# Antibody Fv mutations at a helical site on a DUF2829 protein

A helical glutamine, met by loops from both antibody chains, marks this site on a DUF2829 domain-containing protein from Bacillota. Charged and hydrophobic side chains surround it. All structures and outcomes here are model predictions, untested by experiment.

Target: MGMNFAEALKVMKQGGKVKLPSWGGYWYWDKEKETVMIQCRPQGSEKGELLDIRETKMVEYTLLNVASNEWMLAE

Starting Fv: VH: DVQLQESGPSLVKPSQTLSLTCSVTGDSVTSDYWSWIRKFPGNRLEYMGYVGYKGRTLYNPSLKSRISITRDTSKNQYYLDLNSVTTEDTATYYCANEQYMYWGQGTLVTVSA VL: DIVLTQSPATLSVTPGNSVSLSCRASQSVGIFLHWYQQKSHESPRLLIKYAWTRASGIPSRFRGRGRGTRFRLSINSVETEDFGMYFCQQMDETPATFGGGTKLEIK

Co-folded model of the target and the binder:
């Protein structure tokens, strides 16, 4: 019951948050910046780091995530 | 808590403009996409359009020549204007946010001579 | 415009039994199909988003399934508060469109 990334991206552009099954964080679309932002897993009581996908140093890891067919809604 | 509340006249004469207000509390009208949906007698629902970021709009093509959706950030409200109404525009009108998680209570507008 | 056809138009059920409601799209909408409940004199309530994801606060007895053109909403062990109208909606293609509804009523 997962979605591919084309579907996940459309979900994000409609205001949804998406994740892979093992993640504590999620990706979402920032409407002002017009890009995917990465909300990392919270650390204790603090929010996780907020990263801009355009600035990633982990290109291969990012592309492998994009290639997944297991995307799901984050809550 | 986000809450939406429709307001406006319950009766409009044919050929006039139907004008409604949605008041938003618990969130800023600038922070989401805000929609109008209507329900006709007989339980048919129709998506009308939205206003969103930077005042951008999207309208149902069937209404494009008659519809305008605007917002007032100082009052935290957004508006529906539907021109040249006929009796076929009689419906209950709802405001809702982008994810359709929050809906107003709805307001019945009757178009009658 | 994408036409959504819901069946049956009316579904009578005794509380405690399970039901399944159908929504068929005139062309594929992928996963971009949502379900709403509307009780008398109330606003629509989002139940299921993106074919199978329950909205916040929705009981687990509600389940969605489907992809493409055929979708179903299941309600296991119907409760008295579940009676009312059920609508599907697609958001794959503009304009978003709704089905004609299924009325769930007490048998």
């Amino acid at each position: 019951m997962g979605m591919n990334f084309a579907e996940a991206l459309k979900v994000m552009k409609q205001g949804g948050k998406v994740k892979l099954p093992s993640w504590g964080g999620y990706w979402y679309w920032d409407k002002e910046k017009e890009t995917v932002m990465i909300q990392c897993r919270p650390q204790g009581s603090e929010k996780g780091e907020l990263l801009d996908i355009r600035e990633t140093k982990m290109v291969e890891y990012t592309l492998l995530n994009v290639a997944s067919n297991e995307w799901m809604l984050a809550e | 808590d986000v809450q939406l509340q429709e307001s406006g006249p319950s009766l409009v004469k044919p050929s006039q403009t139907l004008s409604l207000t949605c008041s938003v509390t618990g969130d800023s009208v600038t922070s989401d996409y805000w929609s109008w949906i209507r329900k006709f007698p007989g339980n048919r629902l129709e998506y009308m359009g939205y206003v969103g970021y930077k005042g951008r709009t999207l309208y149902n093509p069937s209404l494009k020549s008659r519809i305008s959706i605007t917002r007032d950030t100082s009052k935290n409200q957004y508006y529906l204007d539907l021109n040249s109404v006929t009796t076929e525009d009689t419906a209950t009108y709802y405001c809702a946010n982008e994810q359709y998680m929050y809906w107003g209570q709805g307001t019945l507008v009757t178009v009658s001579a | 415009d994408i036409v959504l056809t819901q069946s049956p138009a009316t579904l009578s059920v005794t509380p405690g039994n399970s039901v399944s409601l159908s929504c068929r799209a005139s062309q594929s909408v992928g996963i971009f199909l949502h379900w709403y409940q509307q009780k008398s004199h109330e606003s629509p309530r989002l139940l299921i988003k993106y074919a199978w994801t329950r909205a916040s606060g929705i009981p687990s007895r509600f389940r969605g399934r489907g992809r493409g053109t055929r979708f179903r909403l299941s309600i296991n062990s119907v409760e008295t508060e579940d009676f009312g109208m059920y609508f599907c909606q697609q958001m794959d293609e503009t304009p978003a469109t709704f089905g004609g509804g299924t009325k769930l009523e007490i048998k």

Numbering is sequential along each chain. Each design is compared with the parent sequence, the best so far. Mutated residues belong to the antibody, and the partners they touch belong to the target.

## Light-chain Ile31Arg

Ile31, in CDR-L1, packs against target Met3 and Glu7. The design ranks far lower. Arginine only grazes Met3 and Leu73, and light-chain Arg67 loses its hydrogen bond to the Gly2 backbone. A long, charged side chain probably fits poorly here, despite the nearby glutamate.

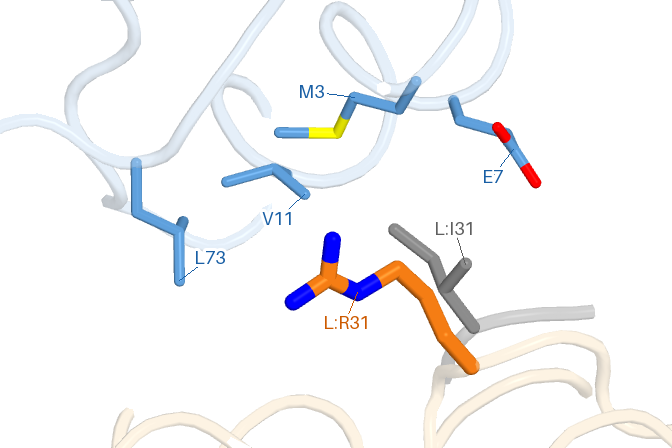
Light-chain Ile31Arg, with the old side chain gray, the new one orange, and target Met3, Glu7, Val11 and Leu73 blue. Each close-up shows one of several predicted models, with close polar atoms joined by dashes; the text follows the consensus of the predictions, so the two can differ.

## Heavy-chain Tyr100Phe and light-chain Thr94Ser

Neither Tyr100 in CDR-H3 nor Thr94 in CDR-L3 touches the target consistently. The pair is predicted to be neutral and is not kept. Both conservative replacements also lack stable contacts.

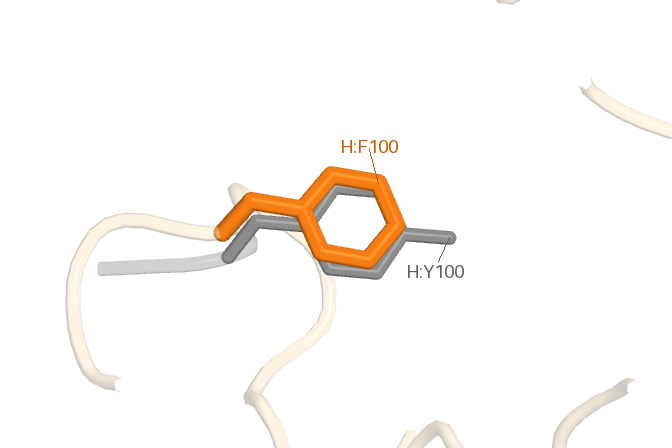
Heavy-chain Tyr100Phe, with no target residue near enough to draw.

## Heavy-chain Tyr53Arg and Glu98His, light-chain Asp92Ser

Tyr53 packs on target Lys31, while Glu98 forms a salt bridge with it and rests against Gln14. Asp92 pairs with Lys10 and hydrogen-bonds to it through the backbone. The combination is predicted to be strongly deleterious. No reliable pose emerges. Removing acidic partners and adding a positive charge may disfavor these lysines, but no mutation is isolated.

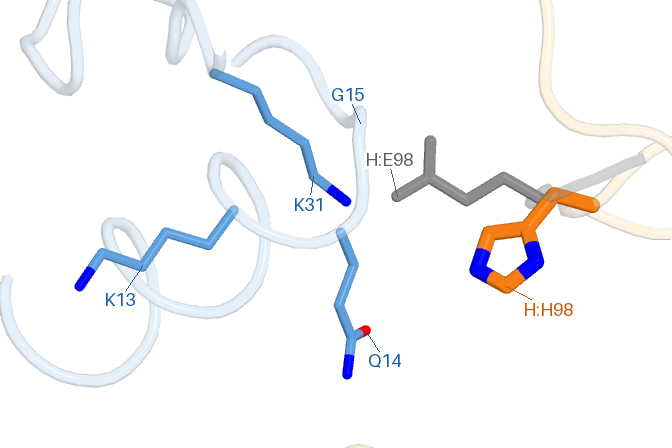
Heavy-chain Glu98His near target Lys13, Gln14, Gly15 and Lys31.

## Heavy-chain Tyr53Phe, light-chain Phe32Tyr and Asp92Leu

Tyr53 contacts target Lys31 and Asp92 pairs with Lys10, while Phe32, in CDR-L1, lies across helical Glu7, Lys10, Val11 and Gln14. This design ranks much lower. Its placement is uncertain, so new contacts cannot be assigned. Losing the Lys10 charge partner or adding a hydroxyl against the helix could be responsible.

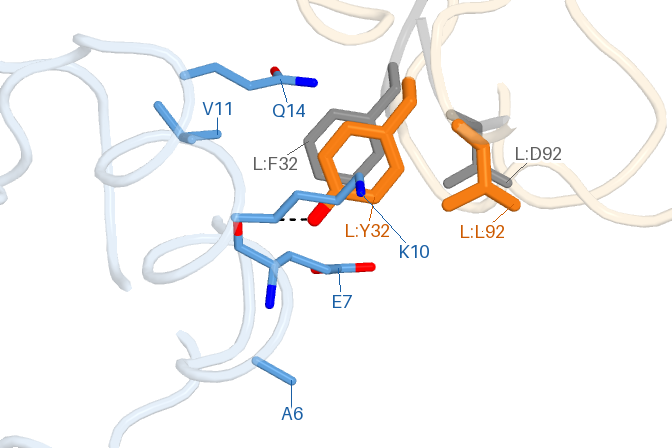
Light-chain Phe32Tyr and Asp92Leu beside target Glu7, Lys10, Val11 and Gln14.

## Heavy-chain Met101Glu and light-chain Gly30Ser

Met101 in CDR-H3 and Gly30 in CDR-L1 have no persistent target partners. The design ranks higher and becomes the parent sequence. Ser30 hydrogen-bonds to target Glu7, while Glu101 makes no stable contact. The new hydroxyl is a plausible source of the gain, although an indirect contribution from Glu101 remains possible.

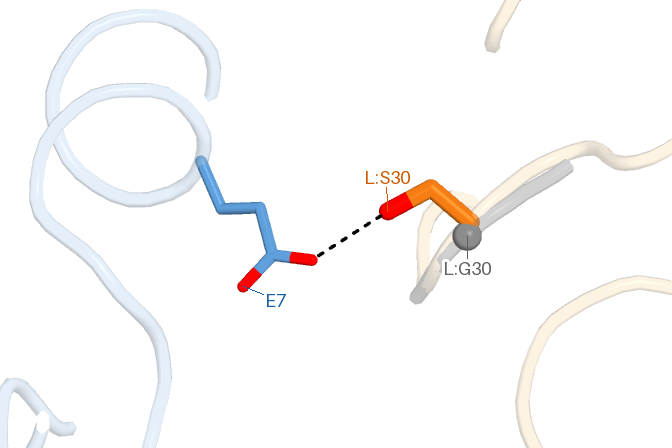
Light-chain Gly30Ser beside target Glu7.

## Light-chain Phe32Lys

The Phe32 ring covers target Glu7, Lys10, Val11 and Gln14. Lysine here is predicted to be very harmful. The model cannot place the complex with confidence. A flexible, charged chain probably cannot replace the flat, nonpolar surface, and Lys10 may repel it.

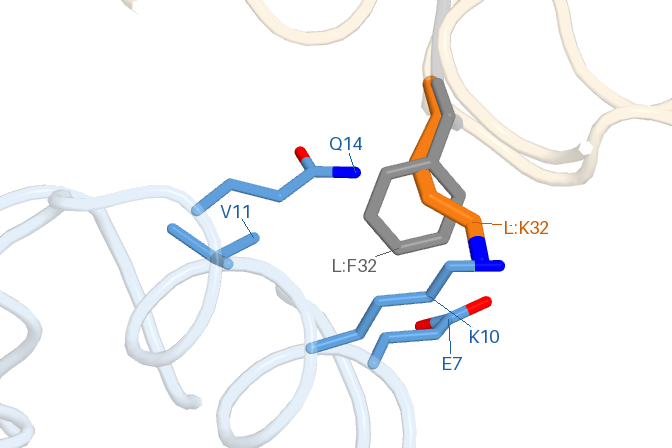
Light-chain Phe32Lys overlaid on the parent pose, with target Glu7, Lys10, Val11 and Gln14.

## Heavy-chain Tyr33Phe and Arg56Lys, light-chain Tyr50Phe

Tyr33 packs on target Lys31. Arg56, initially paired with Glu34, has no stable partner in this parent. Tyr50, in CDR-L2, touches Val11 and Leu73 and hydrogen-bonds to Gln14. The design ranks lower. Both phenylalanines preserve the packing and Lys56 stays free, but the bond to Gln14 disappears. That loss is the likeliest cause, even though heavy-chain Gln99 gains a hydrogen bond to the Gly15 backbone.

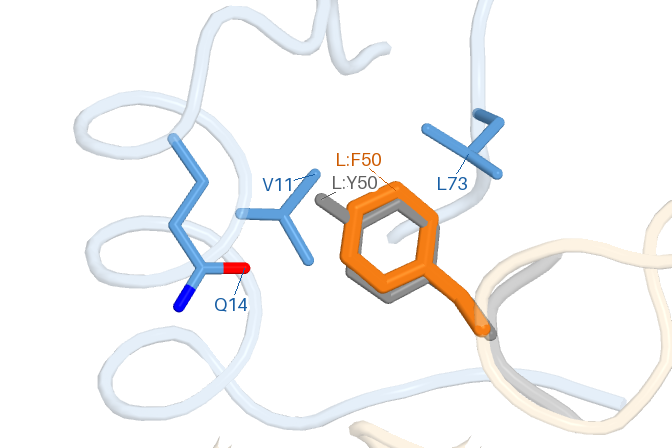
Light-chain Tyr50Phe with target Val11, Gln14 and Leu73.

## Light-chain Phe32Tyr and Trp52Phe

Phe32 spans the target helix from Glu7 to Gln14, whereas Trp52, in CDR-L2, only brushes Met1 and Gly2. Together the mutations are predicted to be highly deleterious. Phe52 packs on Met1, but Tyr32 retains only Lys10. The added hydroxyl may unseat the ring, though its effect is not isolated.

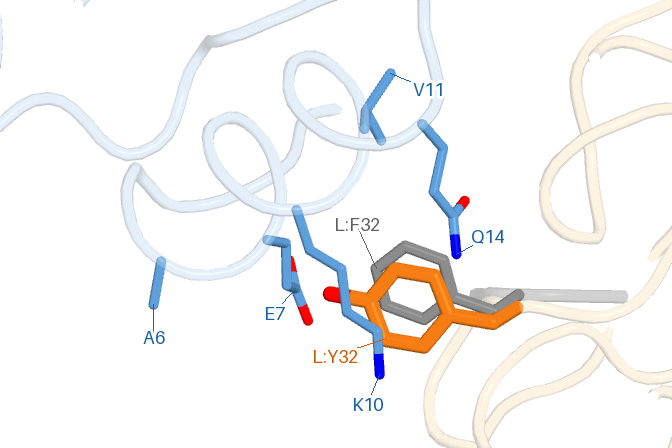
Light-chain Phe32Tyr near target Ala6, Glu7, Lys10, Val11 and Gln14.

## Heavy-chain Glu98Ala

Glu98, in CDR-H3, lies against target Gln14 and forms a salt bridge with Lys31. Shortening it to alanine is predicted to be harmful. Both interactions vanish, suggesting that the glutamate's charge, reach or both contribute.

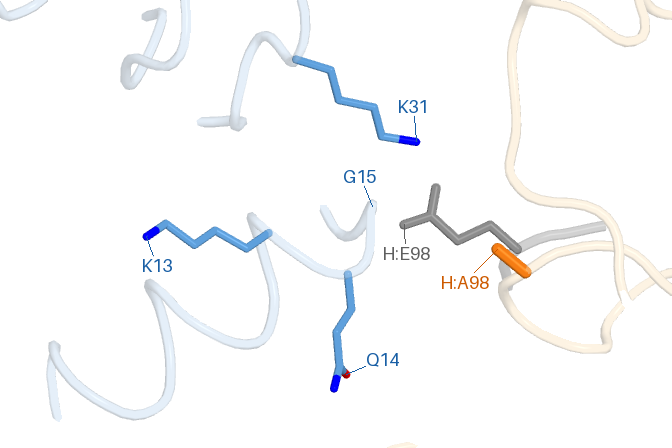
Heavy-chain Glu98Ala near target Lys13, Gln14, Gly15 and Lys31.

## Heavy-chain Arg56Lys and Glu98Asp, light-chain Phe32Leu

Arg56 has no stable partner, Glu98 contacts target Gln14 and Lys31, and Phe32 covers the helix. The resulting design ranks far below the parent sequence. Lys56 remains free, and Asp98 keeps the salt bridge but loses Gln14. Leu32 touches only Lys10, and light-chain Asp92 loses its backbone hydrogen bond to that lysine. Preserving charge and hydrophobicity seems insufficient when the side chains shrink.

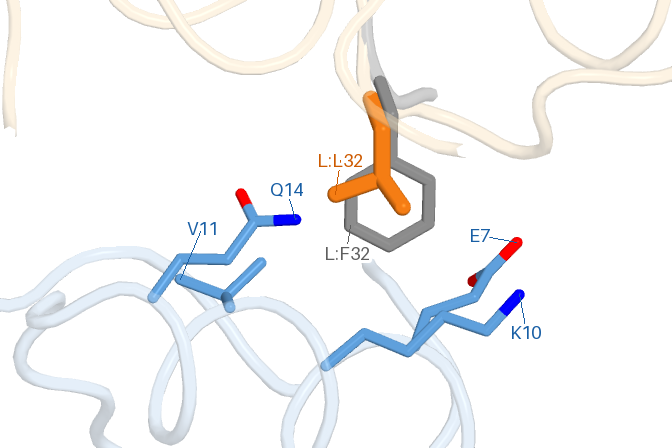
Light-chain Phe32Leu with target Glu7, Lys10, Val11 and Gln14.

## Light-chain Phe32His

Phe32 rests on target Val11 and on Glu7, Lys10 and Gln14. Histidine is predicted to be strongly deleterious. It keeps Glu7 and Lys10 but loses Val11 and Gln14. Aromatic character alone appears inadequate, with the smaller, more polar ring covering less of the helix.

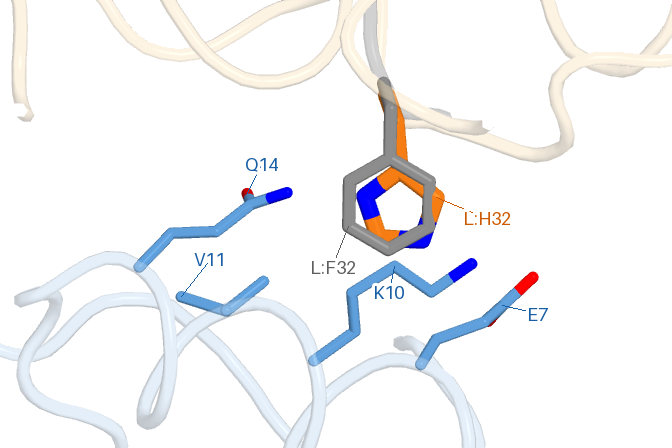
Light-chain Phe32His with target Glu7, Lys10, Val11 and Gln14.

## Heavy-chain Arg56Asn

Arg56, in CDR-H2, makes no lasting target contact in the parent sequence. The mutation is predicted to be harmless but is not retained. Asn56 also lacks a partner, and a new hydrogen bond from heavy-chain Tyr53 to the Lys31 backbone brings no net gain. Positive charge here seems dispensable.

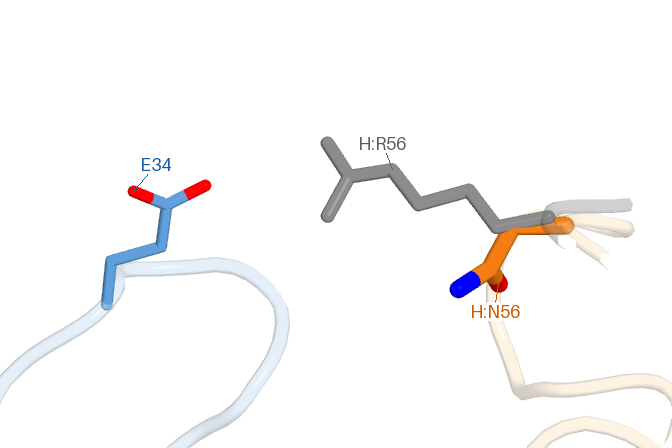
Heavy-chain Arg56Asn near target Glu34.

## Heavy-chain Tyr53Val

Tyr53, in CDR-H2, packs against target Lys31 and Glu32. The design ranks about level with the parent sequence, which stays in place. Valine touches the same residues, while heavy-chain Asp32 and Lys54 gain salt bridges to Lys31 and Glu34, respectively. Either the ring is unnecessary or these bridges offset its removal.

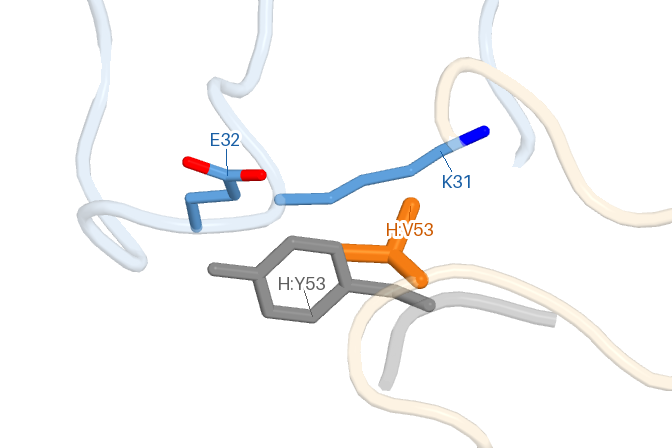
Heavy-chain Tyr53Val against target Lys31 and Glu32.

## Heavy-chain Ser31Phe

Ser31, in CDR-H1, has no consistent target contact. Phenylalanine is predicted to be beneficial and enters the parent sequence. Its ring packs on target Glu32, and heavy-chain Asp32 gains a salt bridge to Lys31. That bridge also appears with the neutral Tyr53Val, so the added packing may matter more.

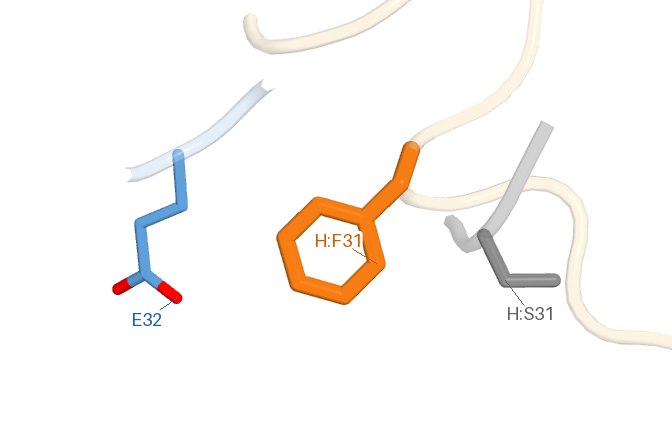
Heavy-chain Ser31Phe beside target Glu32.

## Heavy-chain Phe31Leu and light-chain Ile31Met

Phe31 packs on target Glu32, and Ile31 on Met3 and Glu7. This pair ranks lower. Both replacements keep the same partners, so the contacts do not explain the decline.

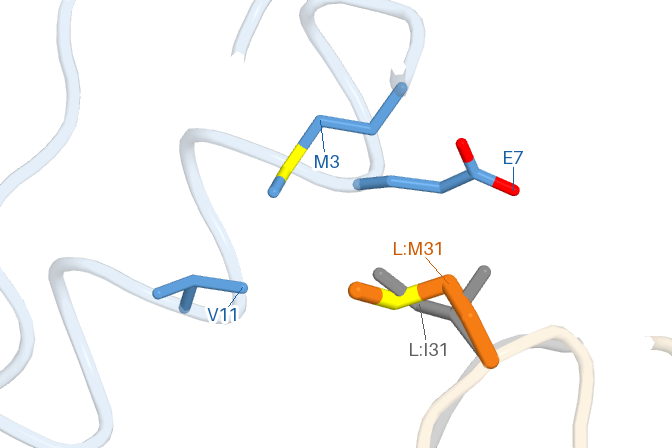
Light-chain Ile31Met with target Met3, Glu7 and Val11.

## Heavy-chain Asp32Trp, light-chain Phe32Asn and Trp52Asn

Asp32 pairs with target Lys31, Phe32 covers the helix, and Trp52 packs on Met1 and hydrogen-bonds to its backbone. The combination is predicted to be severely harmful. No dependable pose results. Losing Phe32 could suffice, given the earlier single mutations, but the other changes may contribute.

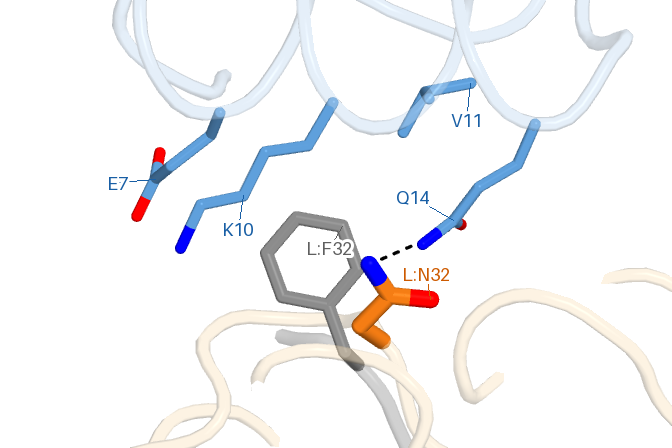
Light-chain Phe32Asn near target Glu7, Lys10, Val11 and Gln14.

## Heavy-chain Tyr33Arg and light-chain Phe32Asp

Tyr33 lies against target Lys31, and Phe32 against Glu7, Lys10, Val11 and Gln14. The design ranks much lower. Arg33 merely skims Lys13, Asp32 forms a salt bridge with Lys10, and heavy-chain Glu98 loses a hydrogen bond to the Gly15 backbone. The new charge pair apparently cannot compensate for the lost aromatic packing.

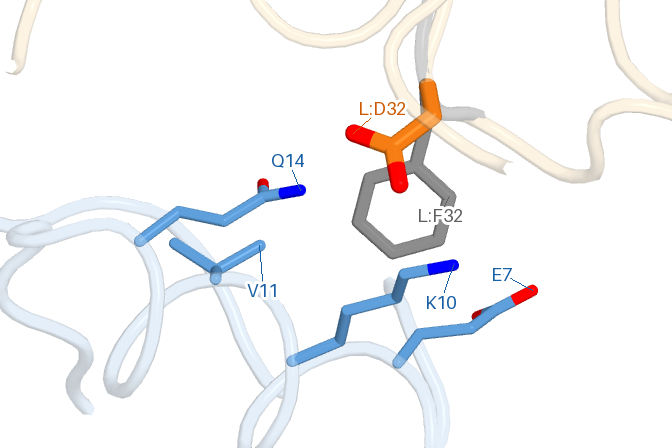
Light-chain Phe32Asp with target Glu7, Lys10, Val11 and Gln14.

## Heavy-chain Tyr33Trp and Tyr100Phe, light-chain Met91Val

Tyr33, in CDR-H1, packs on target Lys31, Tyr100 has no stable partner, and the Met91 backbone hydrogen-bonds to Gln14. The set is predicted to be helpful and is carried forward. Trp33 reaches Gln14 as well as Lys31, although light-chain Phe32 no longer packs on Gln14. Val91 preserves the backbone bond, and Phe100 stays free. The larger indole plausibly contributes, but the mutations are not separated.

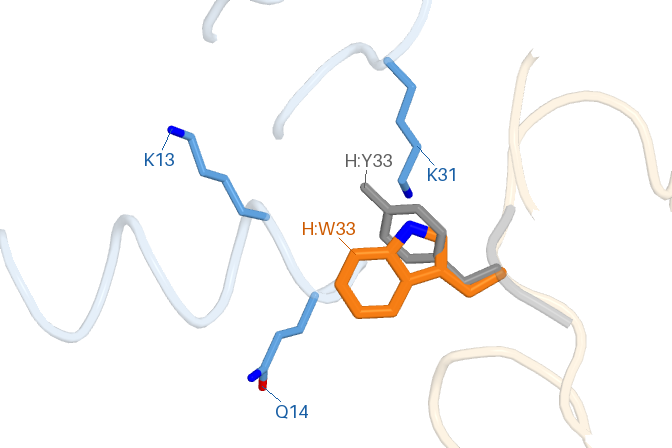
Heavy-chain Tyr33Trp near target Lys13, Gln14 and Lys31.

## The resulting Fv and the preferences of the site

The best design carries heavy-chain Ser31Phe, Tyr33Trp, Tyr100Phe and Met101Glu, with light-chain Gly30Ser and Met91Val. It ranks far higher than the start, and its interface is predicted with confidence.

Final Fv: VH: DVQLQESGPSLVKPSQTLSLTCSVTGDSVTFDWWSWIRKFPGNRLEYMGYVGYKGRTLYNPSLKSRISITRDTSKNQYYLDLNSVTTEDTATYYCANEQFEYWGQGTLVTVSA VL: DIVLTQSPATLSVTPGNSVSLSCRASQSVSIFLHWYQQKSHESPRLLIKYAWTRASGIPSRFRGRGRGTRFRLSINSVETEDFGMYFCQQVDETPATFGGGTKLEIK

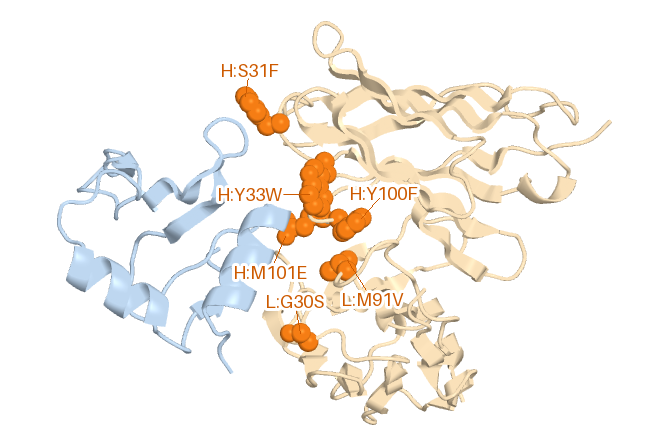
The final complex, with the target pale blue, the antibody pale orange and side chains that differ from the start as orange spheres.

Along the target helix, the predictions favor phenylalanine at light-chain 32, since every design replacing it ranks far lower. They also favor isoleucine at light-chain 31 against Met3, serine at 30 and arginine at 67 for Glu7, and aspartate at 92 for Lys10. Light-chain Tyr50 suits the site by covering Val11 and Leu73 while hydrogen-bonding to Gln14.

Around target Lys31 and Glu32, they favor acidic and aromatic heavy-chain residues: glutamate at 98, aspartate at 32, phenylalanine at 31 and probably tryptophan at 33. Heavy-chain 53 tolerates valine, and 56 tolerates asparagine. The predictions argue against arginine at light-chain 31, against removing the lysines' acidic partners, and against trading close packing on the helix for a charge pair.